Student: The target is a beta-1,3-N-acetylglucosaminyltransferase family protein from the PACMAD clade, possibly just one domain of it.

Target sequence: METLKMVKNIALLLLLFSNSNPGNAAGACSLSDLAVTQAAVPSKANVYAVTVENRCICTQANVKLACDGFSSSVAVDPGVLSVDGKLCTLNGGRPIGMGPEYAVKFSYASPSQFAFKPVSSSIACS

Starting binder: SEEARRREIRWLAEDLDRAIDILAAYILEYMEAGGKNAPEIIAKIERERAVGQNILHQIIRLLQ

Predicted starting complex, target first:
Amino acid sequence: METLKMVKNIALLLLLFSNSNPGNAAGACSLSDLAVTQAAVPSKANVYAVTVENRCICTQANVKLACDGFSSSVAVDPGVLSVDGKLCTLNGGRPIGMGPEYAVKFSYASPSQFAFKPVSSSIACS
Amino acid sequence: SEEARRREIRWLAEDLDRAIDILAAYILEYMEAGGKNAPEIIAKIERERAVGQNILHQIIRLLQ
Repeated sequence: METLKMVKNIALLLLLFSNSNPGNAAGACSLSDLAVTQAAVPSKANVYAVTVENRCICTQANVKLACDGFSSSVAVDPGVLSVDGKLCTLNGGRPIGMGPEYAVKFSYASPSQFAFKPVSSSIACS
Repeated sequence: SEEARRREIRWLAEDLDRAIDILAAYILEYMEAGGKNAPEIIAKIERERAVGQNILHQIIRLLQ
């Protein structure tokens, strides 16, 4: 019997069998729980790697980032980041779960670094 | 709309599948550690279980 299949079945049962109330565990979840970090790529001038992580247990969907004046000399996958005027839609609007395993990542090339400050999201706590 | 609801369910189902994979990976980490770092690994399991439950409950609500 494959060990991974057995463990996935255990994981599924753990999600179904719970003693906690998810609504009460949500706490104060807000847009500020979206953490935007970036790092210059050391071997490539004007290239930045961006990570957007949700730090709230509630999912955040339809995330919009401020990106006024954003442009990139290398293409960014529009399913990851798409520009509409002064705002960028992150992740195609799809929900972002909590933690680094759900974080959305992209890179861009520009002489200017862009902050990508979160502007809005739909927070869903249960 | 019904179309938007179905699309949201599909997106959440993809996230639920990911949550199961992540939770399974942490359970395997626990099993391979032989008791080492057990509190840290159990905390990851509990955190990811809560993440997956949030997603599952959203799907259930949309099905009602």

Tutor: All structures and binding effects here are computed predictions, not laboratory measurements.

Student: The first trial is I20V. In the binder's first helix, I20 rests against target K8. What happens?

Tutor: Predicted binding is essentially unchanged. Valine touches target L12 instead, so the smaller hydrophobic side chain seems adequate, but the start remains the working design.

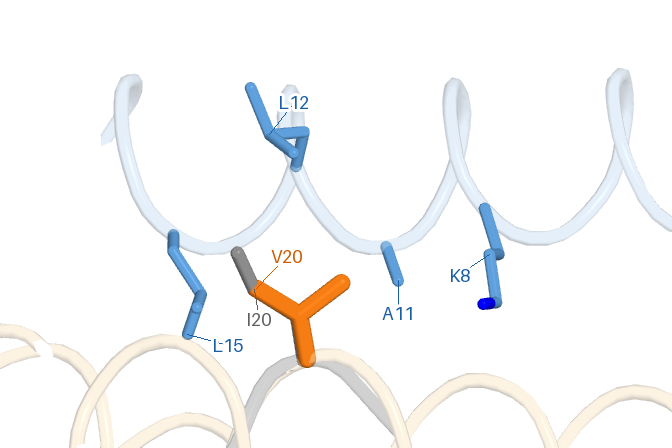
Binder edit I20V near target K8, A11, L12 and L15, with the old side chain gray, the new one orange and target residues blue. Throughout, dashed lines are the polar contacts of just the one model drawn; a bond that most other predictions lack is treated as absent in the text.

Student: What about I27Y? I27 lies against V7 and A11 on a target helix.

Tutor: The predicted effect is neutral, and I27 stays. Tyrosine touches target V7 and I10, apparently trading one hydrophobic contact for another.

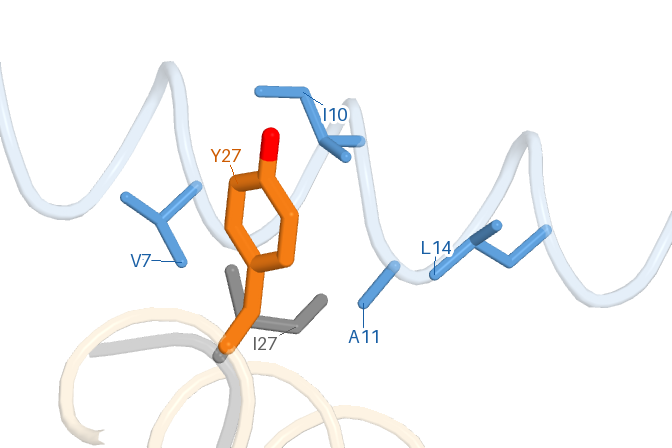
I27Y beside target V7, I10, A11 and L14.

Student: Next come R49M and R61A, in the second helix. R49 touches target L14 and L15 and hydrogen-bonds to S18, while R61 bonds to the target's S126 backbone.

Tutor: The pair is predicted to bind more tightly and becomes the working design. M49 contacts target L15, and A61 has no lasting contact. Methionine may suit those leucines better than charged arginine, but neither edit can be credited alone.

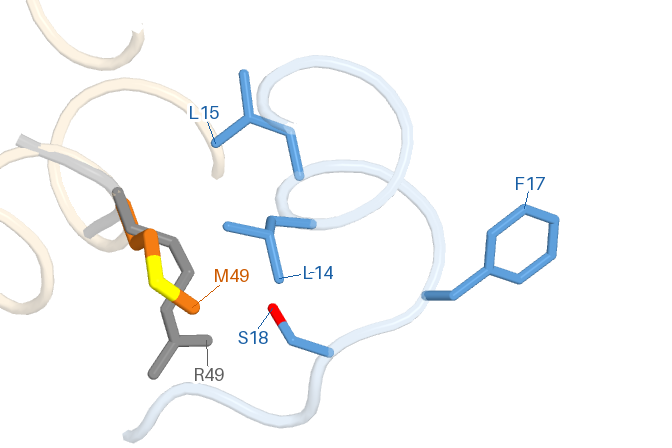
R49M beside target L14, L15, F17 and S18.

Student: And A50V with Q58D? A50 touches target I57; Q58 hydrogen-bonds to target T59 and lies against A124 and S126.

Tutor: The predicted effect is strongly negative, so both are dropped. No reliable binding arrangement emerges. Valine's branching near the backbone or aspartate's charge and shorter reach could be responsible.

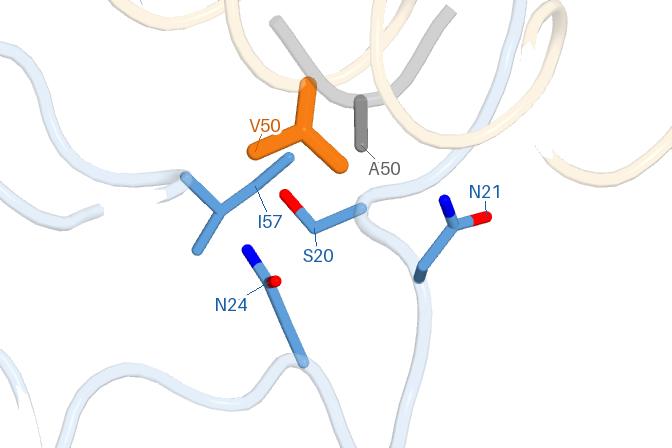
A50V near target S20, N21, N24 and I57.

Student: What does Q58N do on its own to that same glutamine?

Tutor: It is predicted to bind more weakly, so Q58 stays. Asparagine hydrogen-bonds to target A124 and S126 but no longer to T59. Glutamine's extra reach probably matters.

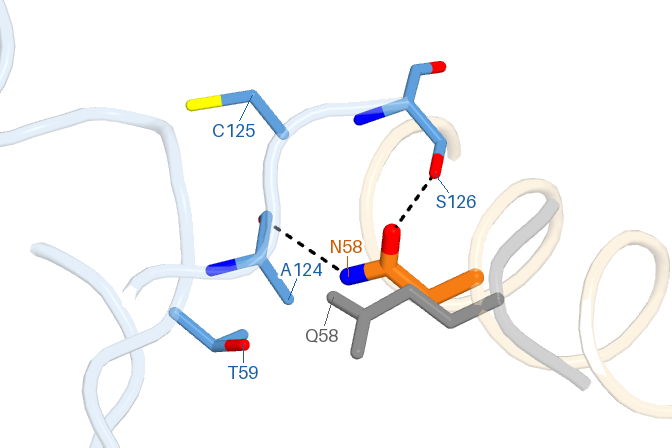
Q58N among target T59, A124, C125 and S126.

Student: How does L23I fare? L23 sits against target A11 and L15.

Tutor: Predicted binding holds steady, and the edit is set aside. Isoleucine, equally large and nonpolar, keeps both partners.

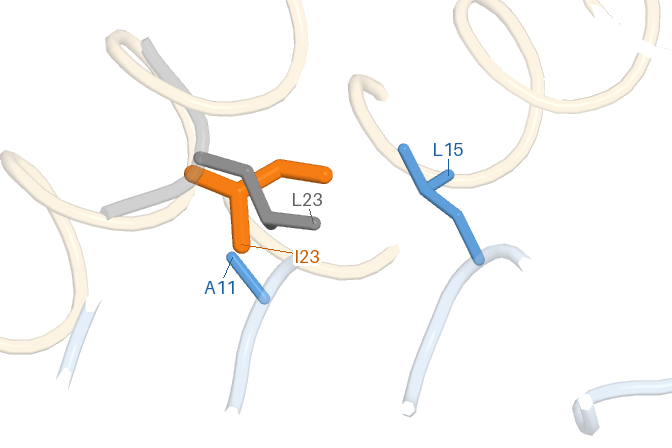
L23I beside target A11 and L15.

Student: Now E48F. E48 both leans on target Y102 and hydrogen-bonds to it.

Tutor: This is predicted to bind far more weakly and is discarded. The complex cannot be modelled with confidence. Phenylalanine cannot supply glutamate's hydrogen bond, and its ring may crowd the tyrosine.

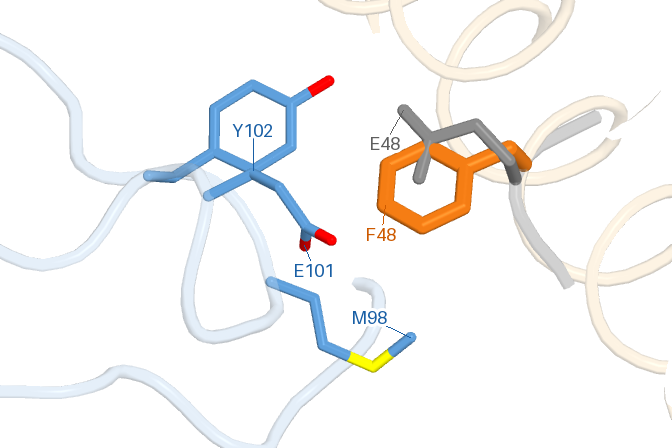
E48F, laid onto the earlier design's pose, near target M98, E101 and Y102.

Student: What if I27K replaces the isoleucine facing target V7 and A11?

Tutor: The predicted effect is negative, so I27 remains. Lysine only grazes V7. Since tyrosine is tolerated, this spot seems to want hydrophobic bulk more than one exact shape.

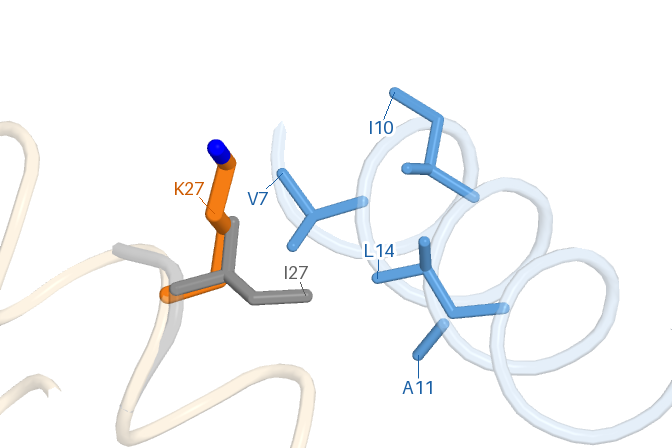
I27K beside target V7, I10, A11 and L14.

Student: Consider W11F with V51I. W11 covers target R94 and P95, and V51 meets target I57, M98 and Y102.

Tutor: Together they are predicted to bind more weakly, and neither is kept. F11 retains R94 but loses P95. I51 keeps its partners, though binder R47 loses target M98. The smaller ring or crowding at 51 might explain it.

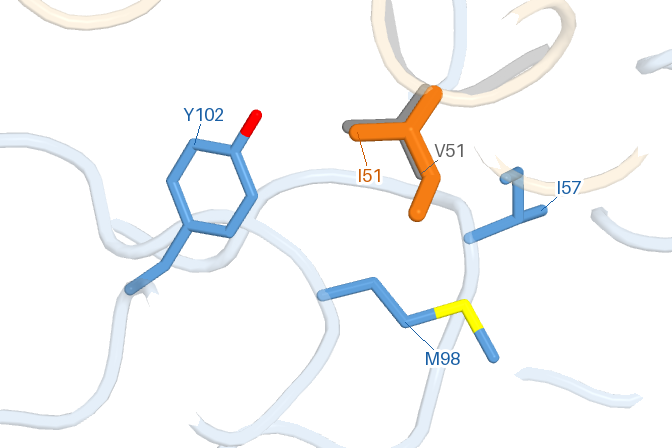
V51I among target I57, M98 and Y102.

Student: What about R47I, where the arginine lies along target M98?

Tutor: The predicted effect is negligible, so R47 stays. Isoleucine also touches M98, suggesting that arginine's carbon chain matters more here than its charge.

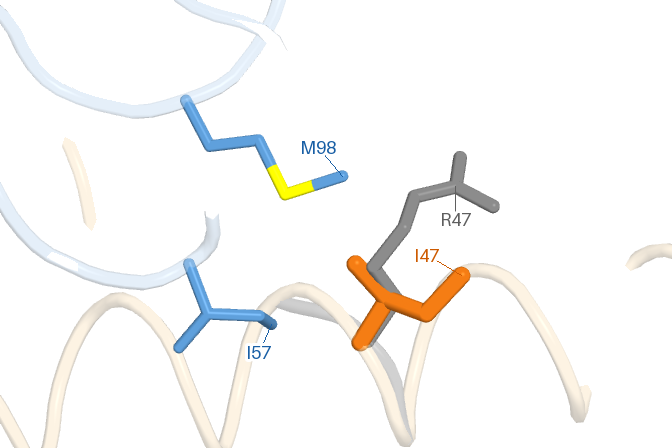
R47I near target I57 and M98.

Student: And L23F, at the leucine against target A11 and L15?

Tutor: The design is predicted to bind much more weakly, and L23 is retained. No dependable placement on the target is found. With leucine and isoleucine both accommodated, the space is probably too tight for a ring.

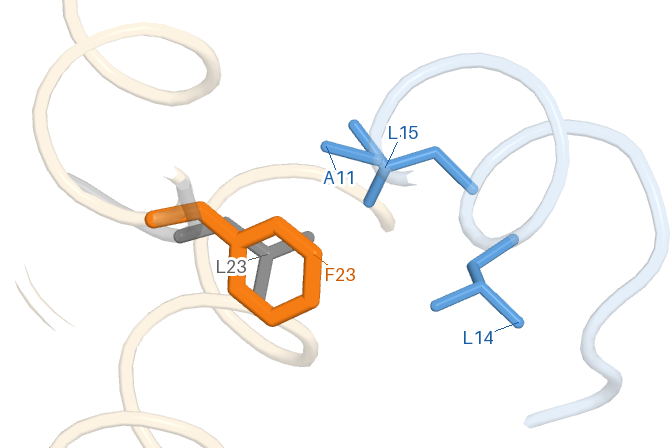
L23F beside target A11, L14 and L15.

Student: Next is A50L alone, at the alanine touching target I57.

Tutor: The predicted effect is positive, and A50L joins the working design. Leucine keeps I57 and reaches target P22, which binder H57 now touches too. It probably fills space that alanine leaves empty, so size alone seems unlikely to explain the earlier result with A50V and Q58D.

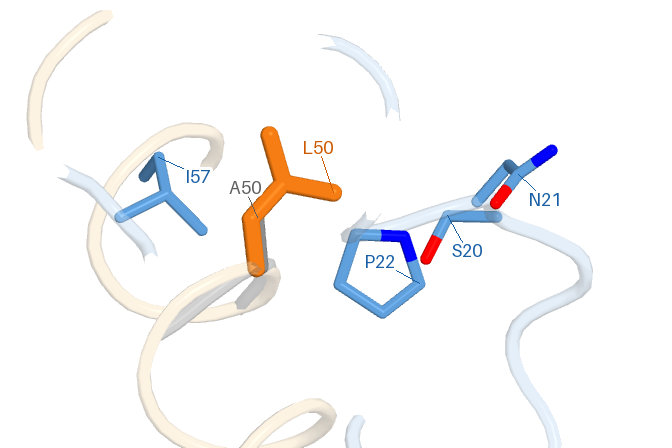
A50L near target S20, N21, P22 and I57.

Student: What does D15L do? In the first helix, D15 only brushes target P95 and Y102.

Tutor: It is predicted to bind far more tightly and enters the working design. Leucine settles against both rings, which plausibly favor a nonpolar neighbor over a carboxylate that is costly to strip of water. Binder R18 also gains a hydrogen bond to the target's E101 backbone, while binder A19 loses its bond to Y102.

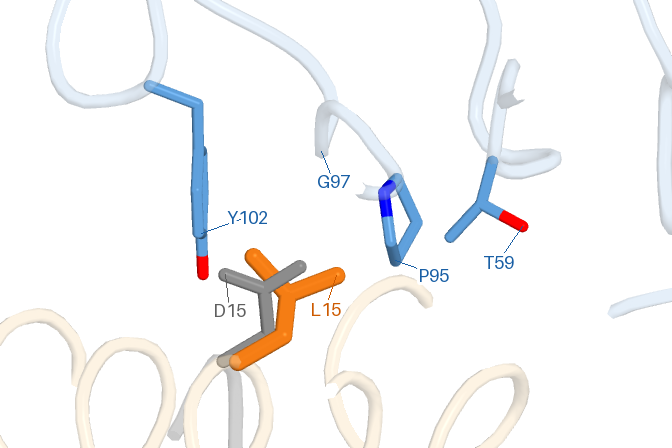
D15L near target T59, P95, G97 and Y102.

Student: Then L15I with I55A? Binder L15 rests on target P95 and Y102, while I55 just skims target T59.

Tutor: The predicted effect is strongly negative, and both are left out. I15 keeps P95 but loses Y102, and A55 makes no consistent contact. Leucine's shape may be needed to span both rings, though trimming I55 could also contribute.

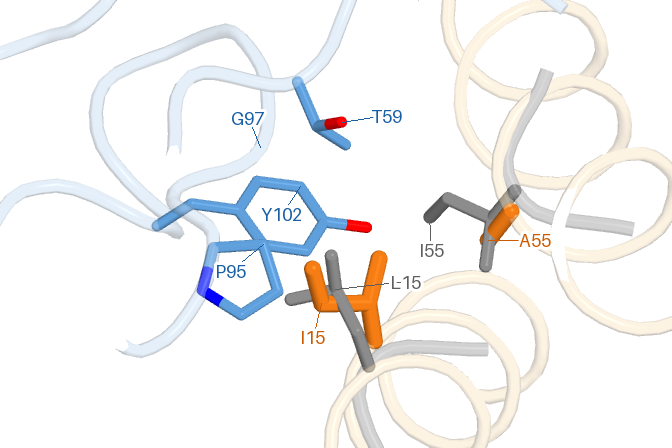
L15I and I55A near target T59, P95, G97 and Y102.

Student: How about D21V? D21 forms a salt bridge with target K8.

Tutor: Predicted binding barely moves, so D21 stays. Valine hardly reaches K8. The salt bridge seems to add little, perhaps because water competes for both charges.

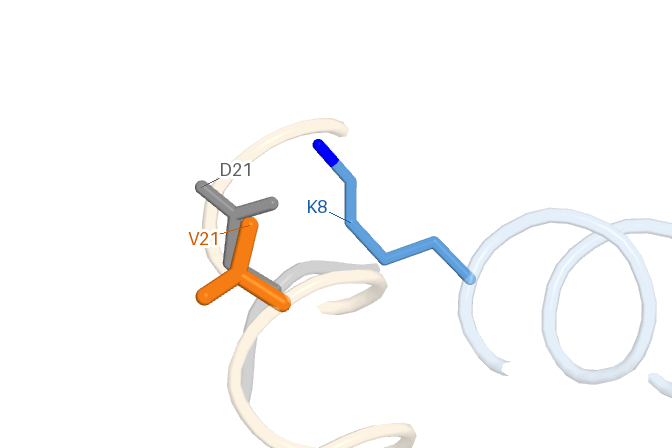
D21V beside target K8.

Student: And M31I? M31 now lies against target V7.

Tutor: No real change is predicted, and M31 is kept. Isoleucine makes only glancing contact with V7, so this contact appears dispensable.

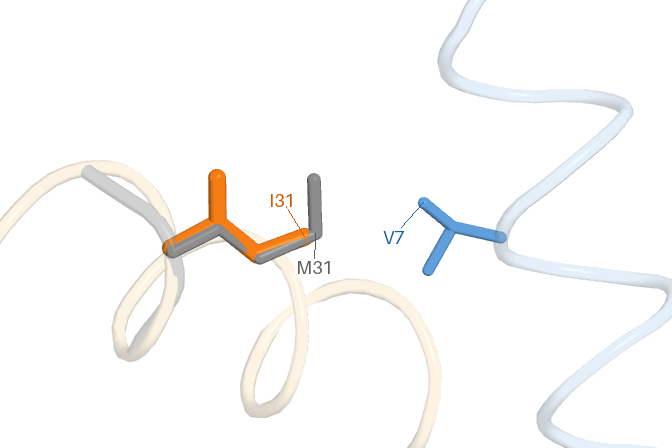
M31I beside target V7.

Student: What happens with N54F? N54 touches target P22 and hydrogen-bonds to the A124 backbone and to S126.

Tutor: The variant is predicted to bind more weakly and is not adopted. Phenylalanine spreads across target P22, I57, C58, A124 and C125, but those hydrogen bonds vanish. Broader contact apparently cannot replace them.

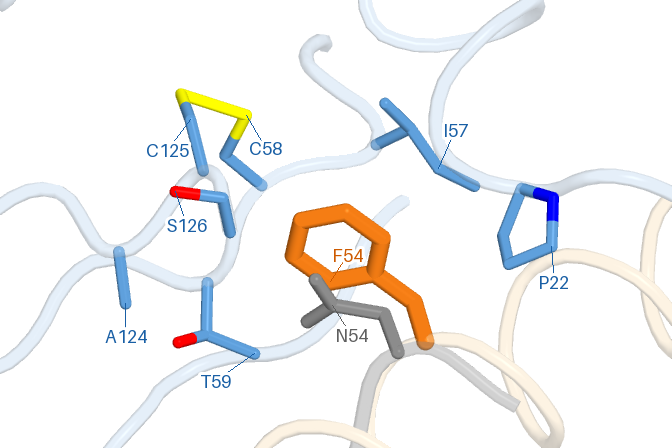
N54F among target P22, I57, C58, T59, A124, C125 and S126.

Student: Which design is best overall?

Tutor: The one carrying D15L, R49M, A50L and R61A. It is predicted to bind far more tightly than the start, with a confidently modelled interface.

Final binder: SEEARRREIRWLAELLDRAIDILAAYILEYMEAGGKNAPEIIAKIEREMLVGQNILHQIIALLQ

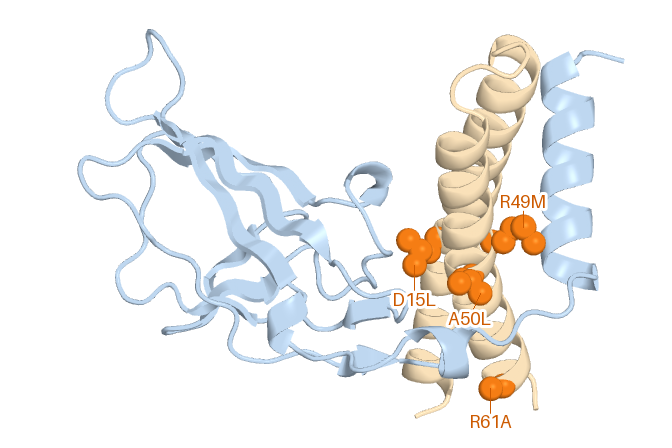
The whole final complex, with the target pale blue, the binder pale orange and side chains that differ from the start as orange spheres.

Student: So what does this target want from a binder?

Tutor: The predictions favor well-fitted nonpolar side chains: leucine at binder position 15 against target P95 and Y102, and leucine at 50 against target P22 and I57. Along the target's helix from V7 to L15, they favor leucine or isoleucine at binder 23 and isoleucine or tyrosine at 27. M49 with A61 is favored as a pair, and W11 and V51 look best left alone, though that evidence also comes from paired edits.

They also favor keeping the binder's hydrogen-bonding side chains: E48 for target Y102, N54 for the target's C-terminal end, and Q58 for target T59. Binder positions 20, 21, 31 and 47 appear more forgiving. The predictions argue against charge at 15 or 27, phenylalanine at 23, 48 or 54, and a shorter side chain at 58.